# Reading a Minibinder Interface on an Outer Spore Coat Protein

The target is an outer spore coat protein from Peptococcaceae, possibly just one domain of it: MGDMVQNQNRDMWGSKGPYREIITKAVCGSVSKNFVYTKFIKIQEKRIPTKVLGTSIHKFELQPAVMETIDHNQTGVLIRGSFEVNIWYSFDQGNFTDVIREPVKLAEVIPQDDFEGHVSKEFSVQVMLIKSPQCKSAALQSGNTVRIEIELGVYVEVLGETKLRVFVYQDSDEDES

The starting design is a 74-residue minibinder: MLTLNSADGSFQLPVDEDDDDVDVDELENLIKKMEEYIEELEDDGDDEDSKEFRRIVKKAIKAIEQIIEKKKKQ

The site consists mostly of target strands, including K51 to H58, N86, W88, S90, T97, D98, R101 and Q134. The binder's second strand pairs with the backbone of target T55 and I57. Its first helix lies across target W88, and its second helix reaches the site through binder F53.

All structures and changes in binding here are computed, not measured in the lab. Each candidate is built on and compared with the baseline, the best design so far.

## 1. V57L

Q: What does V57L do in the binder's second helix?

A: It ranks far lower. Neither side chain steadily touches the target, yet the pose shifts and binder S6 and D8 lose their bonds to target S132 and F60. Leucine may disturb the binder's own packing, though the contacts cannot establish that.

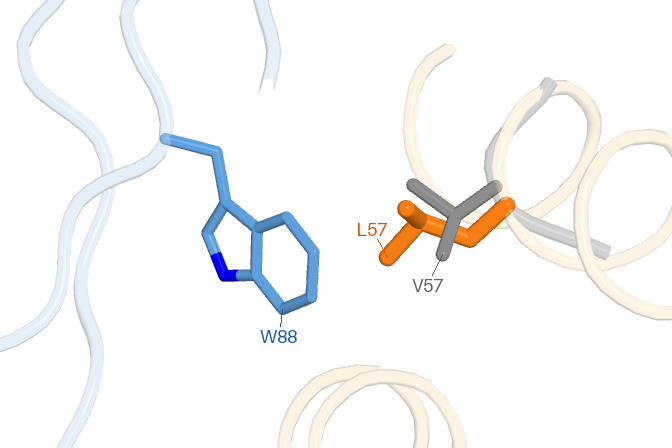
V57L near target W88, with the old binder laid onto the new pose; close-ups show old side chains in gray, new ones in orange and target residues in blue. Throughout, dashed lines are the polar contacts of just the one model drawn; the text goes by what most predictions agree on, which may be fewer bonds.

## 2. F53I

Q: How does F53I, on the same helix, fare?

A: The modelled interaction gets much weaker. Phenylalanine covers target S56, I57 and H58, while isoleucine reaches only H58, and the S6 and D8 bonds again disappear. The ring's breadth probably matters, since both residues are hydrophobic.

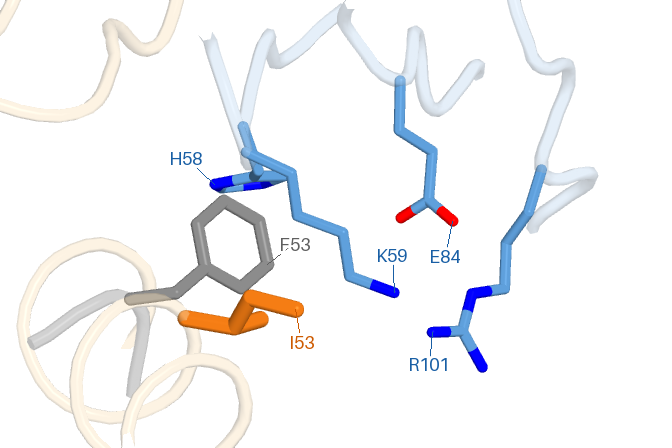
F53I with target H58, K59, E84 and R101, the old binder laid onto the new pose.

## 3. L30R

Q: What follows from L30R in the first helix?

A: The calculation strongly disfavors it. Leucine nestles among target L53, W88 and T97; arginine keeps L53 and T97 but loses the tryptophan. A charged group is likely a poor fit for this largely nonpolar patch.

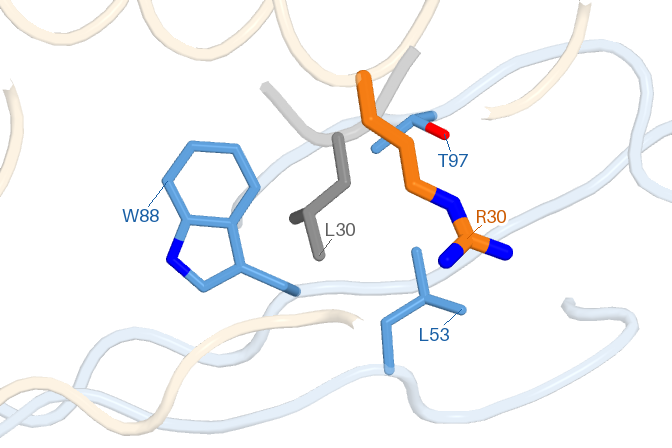
L30R with target L53, W88 and T97.

## 4. Y37H

Q: Y37H trades one ring for another. What is the result?

A: It ranks far lower, and no reliable pose emerges. Tyrosine hydrogen-bonds to target N86 and rests against W88 and R101. The smaller, more polar histidine may be unable to fill that space.

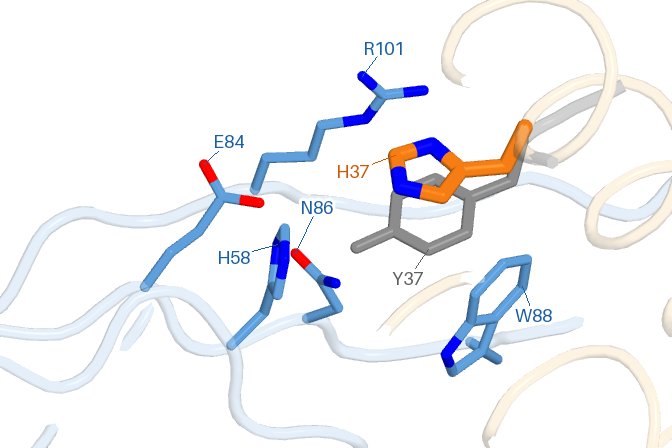
Y37H laid onto the earlier pose, with target H58, E84, N86, W88 and R101.

## 5. E26S+E40P+L41V

Q: Where does E26S+E40P+L41V leave the first helix's interface?

A: Predicted binding is much weaker. Serine trades glutamate's contacts with target S90 and G94 for a backbone bond to G94. Proline gives up the salt bridge to target R101, and valine falls short of H58. Proline may also distort the helix, but the blame cannot be divided.

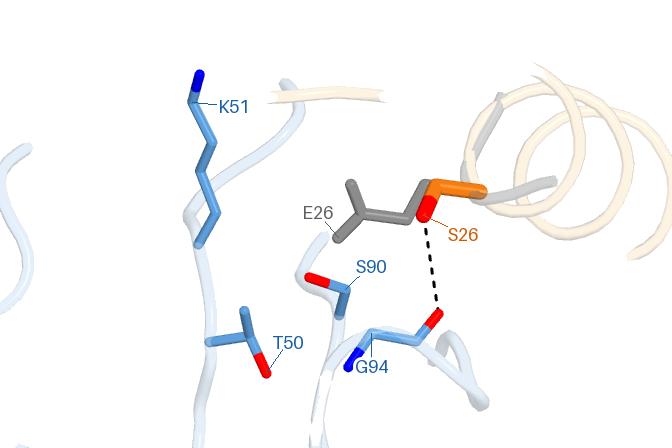
E26S with target T50, K51, S90 and G94.

## 6. E26L

Q: What about E26L on its own?

A: It is predicted to be harmless, with no real gain. Leucine drops the hydrogen bond to target S90 but touches L53, S90 and T97. Meanwhile binder V22 loses target L53 and binder L30 loses T97, so gains and losses may cancel. The starting design remains the baseline.

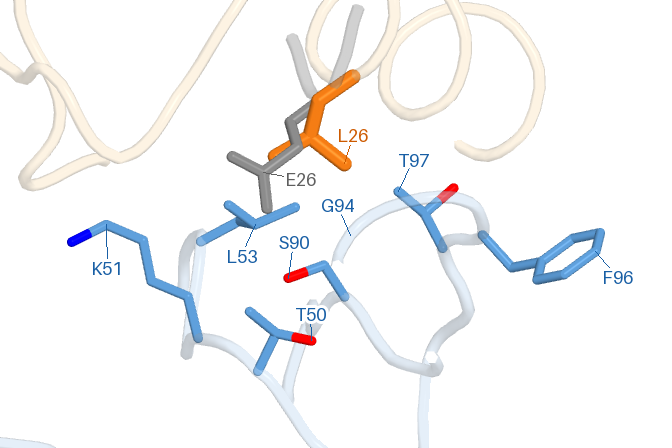
E26L with target T50, K51, L53, S90, G94, F96 and T97.

## 7. E26M

Q: And E26M?

A: This candidate ranks higher. Methionine also lacks the hydrogen bond, but keeps contact with target S90 and G94 while adding L53. Binder A7 gains a backbone bond to target S132, and binder V15 meets L53. A flexible, unbranched nonpolar chain may fit here without displacing its neighbours as leucine seems to. E26M joins the baseline.

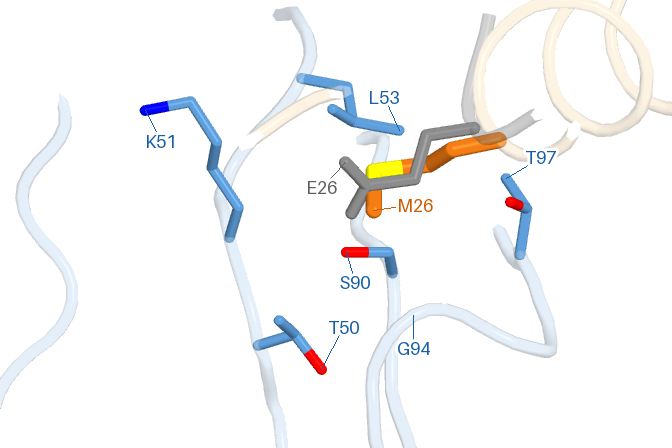
E26M with target T50, K51, L53, S90, G94 and T97.

## 8. F11G

Q: What happens with F11G in the binder's second strand?

A: It is predicted to be very harmful, leaving no dependable pose. Phenylalanine lies against target S56 and W88. Glycine removes that surface and probably loosens the strand that pairs with the target.

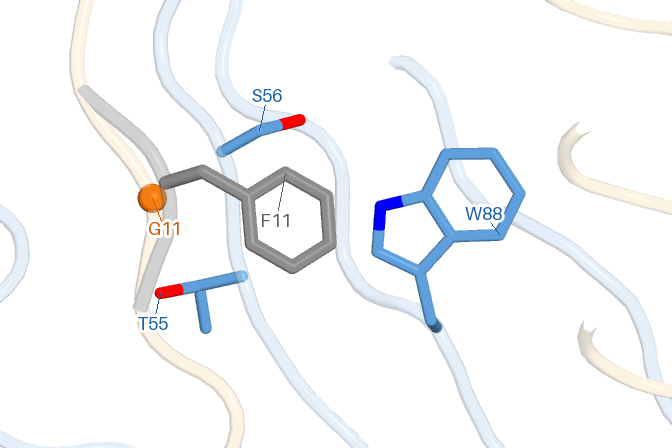
F11G with target T55, S56 and W88.

## 9. A7M

Q: How does A7M, in the loop between the binder's strands, compare?

A: The ranking is essentially unchanged. A backbone bond to target S132 gives way to side-chain contact with L129, and binder V15 loses target L53. This looks like an even trade, and the baseline keeps alanine.

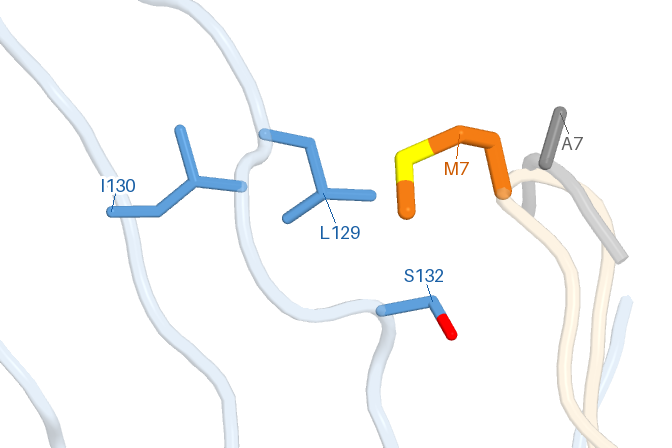
A7M with target L129, I130 and S132.

## 10. Q12I+M26R+E40W

Q: What does the calculation make of Q12I+M26R+E40W?

A: It strongly disfavors the set, and the binder's placement becomes uncertain. In the baseline, Q12 bonds to the backbone of target T55 and C135, M26 touches target L53, and E40 pairs with target R101. Each mutation changes that local chemistry sharply, so any could be responsible.

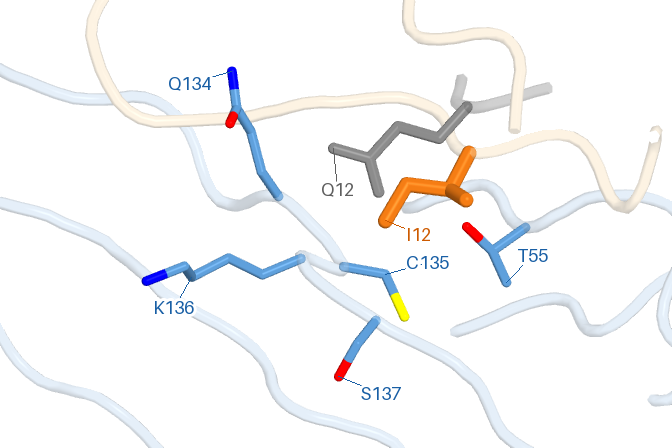
Q12I laid onto the earlier pose, with target T55, Q134, C135, K136 and S137.

## 11. A7I+V22L+K33R

Q: Where does A7I+V22L+K33R rank?

A: Below the baseline. Isoleucine only grazes target S132, where alanine made a backbone bond, and leucine keeps K51 but loses L53. Arginine preserves the salt bridge to target D98 but leaves T97. Several small losses may add up, despite a new salt bridge from binder D44 to target R101.

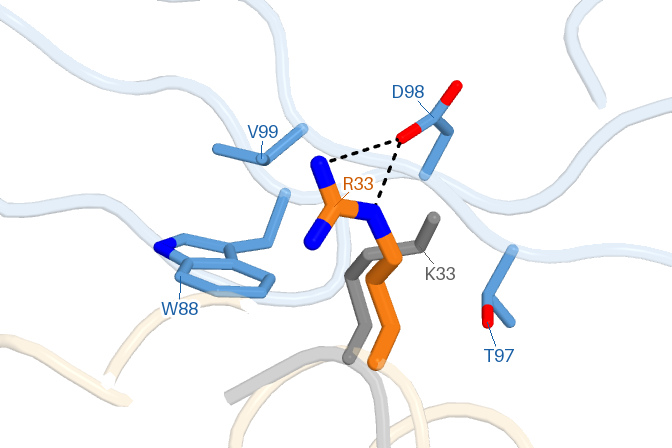
K33R with target W88, T97, D98 and V99.

## 12. Y37P+L41I+F53I

Q: What comes of Y37P+L41I+F53I?

A: The candidate ranks far lower, with no trustworthy pose. The mutations replace the ring beside target W88 and R101 and both side chains touching H58. F53I was already damaging alone, and a proline within the helix plausibly adds to the harm.

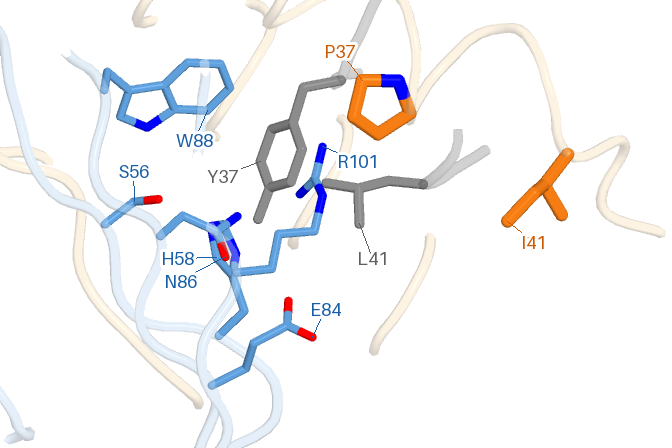
Y37P and L41I with target S56, H58, E84, N86, W88 and R101.

## 13. N29M+Y37A+F53N

Q: How does N29M+Y37A+F53N perform?

A: The modelled interaction weakens greatly. Methionine trades a hydrogen bond to target N95 for contact along N95, F96 and T97. However, alanine merely brushes target W88 and R101, and asparagine keeps only H58. Losing both rings probably outweighs anything methionine offers.

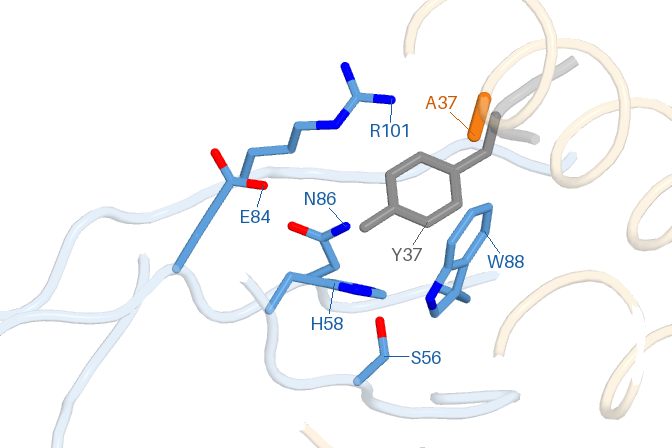
Y37A with target S56, H58, E84, N86, W88 and R101.

## 14. P14F+Y37F+K71L

Q: What is the effect of P14F+Y37F+K71L?

A: The calculation favors it. Proline touched only target L53, whereas F14 spreads over V52 through T55 and A138. It also forms a backbone bond with L53, plausibly using the amide hydrogen that proline lacks. Binder F37 loses the hydrogen bond to target N86, but still touches N86, W88 and R101 and adds H58. Position 71 makes no steady contact before or after.

The contacts point to P14F, although no candidate isolates it. All three mutations enter the baseline.

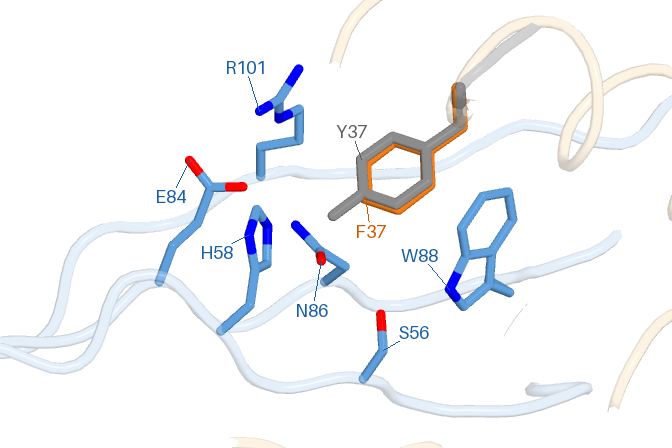
Y37F with target S56, H58, E84, N86, W88 and R101.

## 15. M34G

Q: What does M34G do midway along the first helix?

A: The ranking falls steeply, and the pose can no longer be predicted with confidence. Methionine leans on target W88. Glycine removes that contact and tends to destabilize helices; either effect could explain the drop.

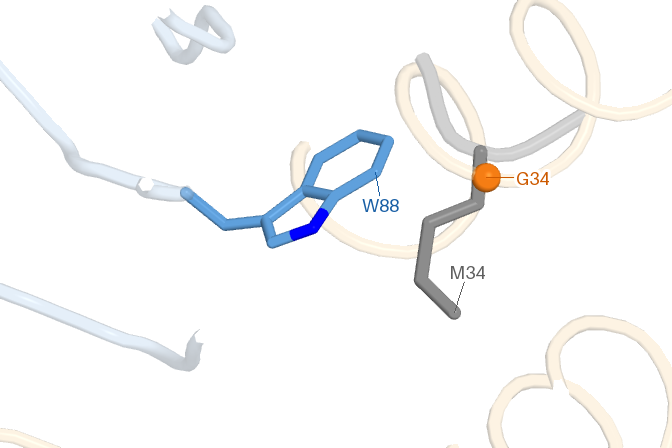
M34G laid onto the earlier pose, with target W88.

## 16. Q12T+F37Y+L41V

Q: How does Q12T+F37Y+L41V compare with the baseline?

A: It ranks about level. Threonine keeps the backbone pairing with target T55 but loses Q134 and C135. Tyrosine hydrogen-bonds to target H58 and N86, and valine still touches H58. Unless these effects offset one another, either six-membered ring seems to suit position 37. The baseline stands.

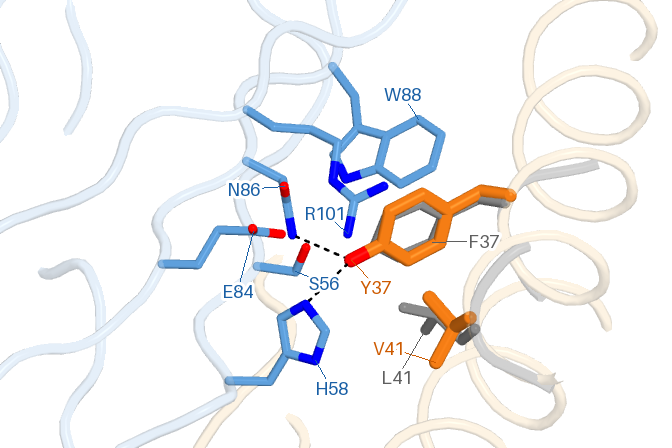
F37Y and L41V with target S56, H58, E84, N86, W88 and R101.

## What the target wants

The best design is candidate 14, carrying P14F+E26M+Y37F+K71L. It ranks far above the start, and its interface is predicted with confidence.

Its sequence is: MLTLNSADGSFQLFVDEDDDDVDVDMLENLIKKMEEFIEELEDDGDDEDSKEFRRIVKKAIKAIEQIIEKLKKQ

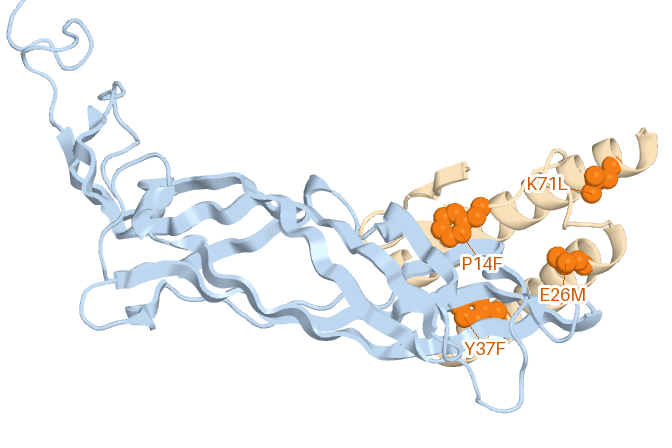
The final complex, with the target in pale blue, the binder in pale orange and side chains that differ from the start as orange spheres.

The predictions favor a paired strand backed by broad nonpolar contact. Binder S10 and Q12 pair with the backbone of target I57 and T55, and F14 extends that pairing to L53. Around target W88, the calculation prefers binder F11, L30, M34 and phenylalanine or tyrosine at 37. Binder F53 covers target S56 through H58, and methionine is the best residue tried at binder position 26, beside target L53 and S90.

Salt bridges join binder D21, K33, E40 and D44 to target K51, D98, R101 and K59, respectively, though none is tested alone. Some latitude appears at binder positions 7, 12 and 41.

The predictions argue against shrinking the rings at binder positions 11, 37 and 53, placing arginine at 30, or putting glycine at 34. Proline in the first helix is also suspect, though it appears only alongside other mutations. Finally, they favor keeping binder V57, which matters without steadily touching the target.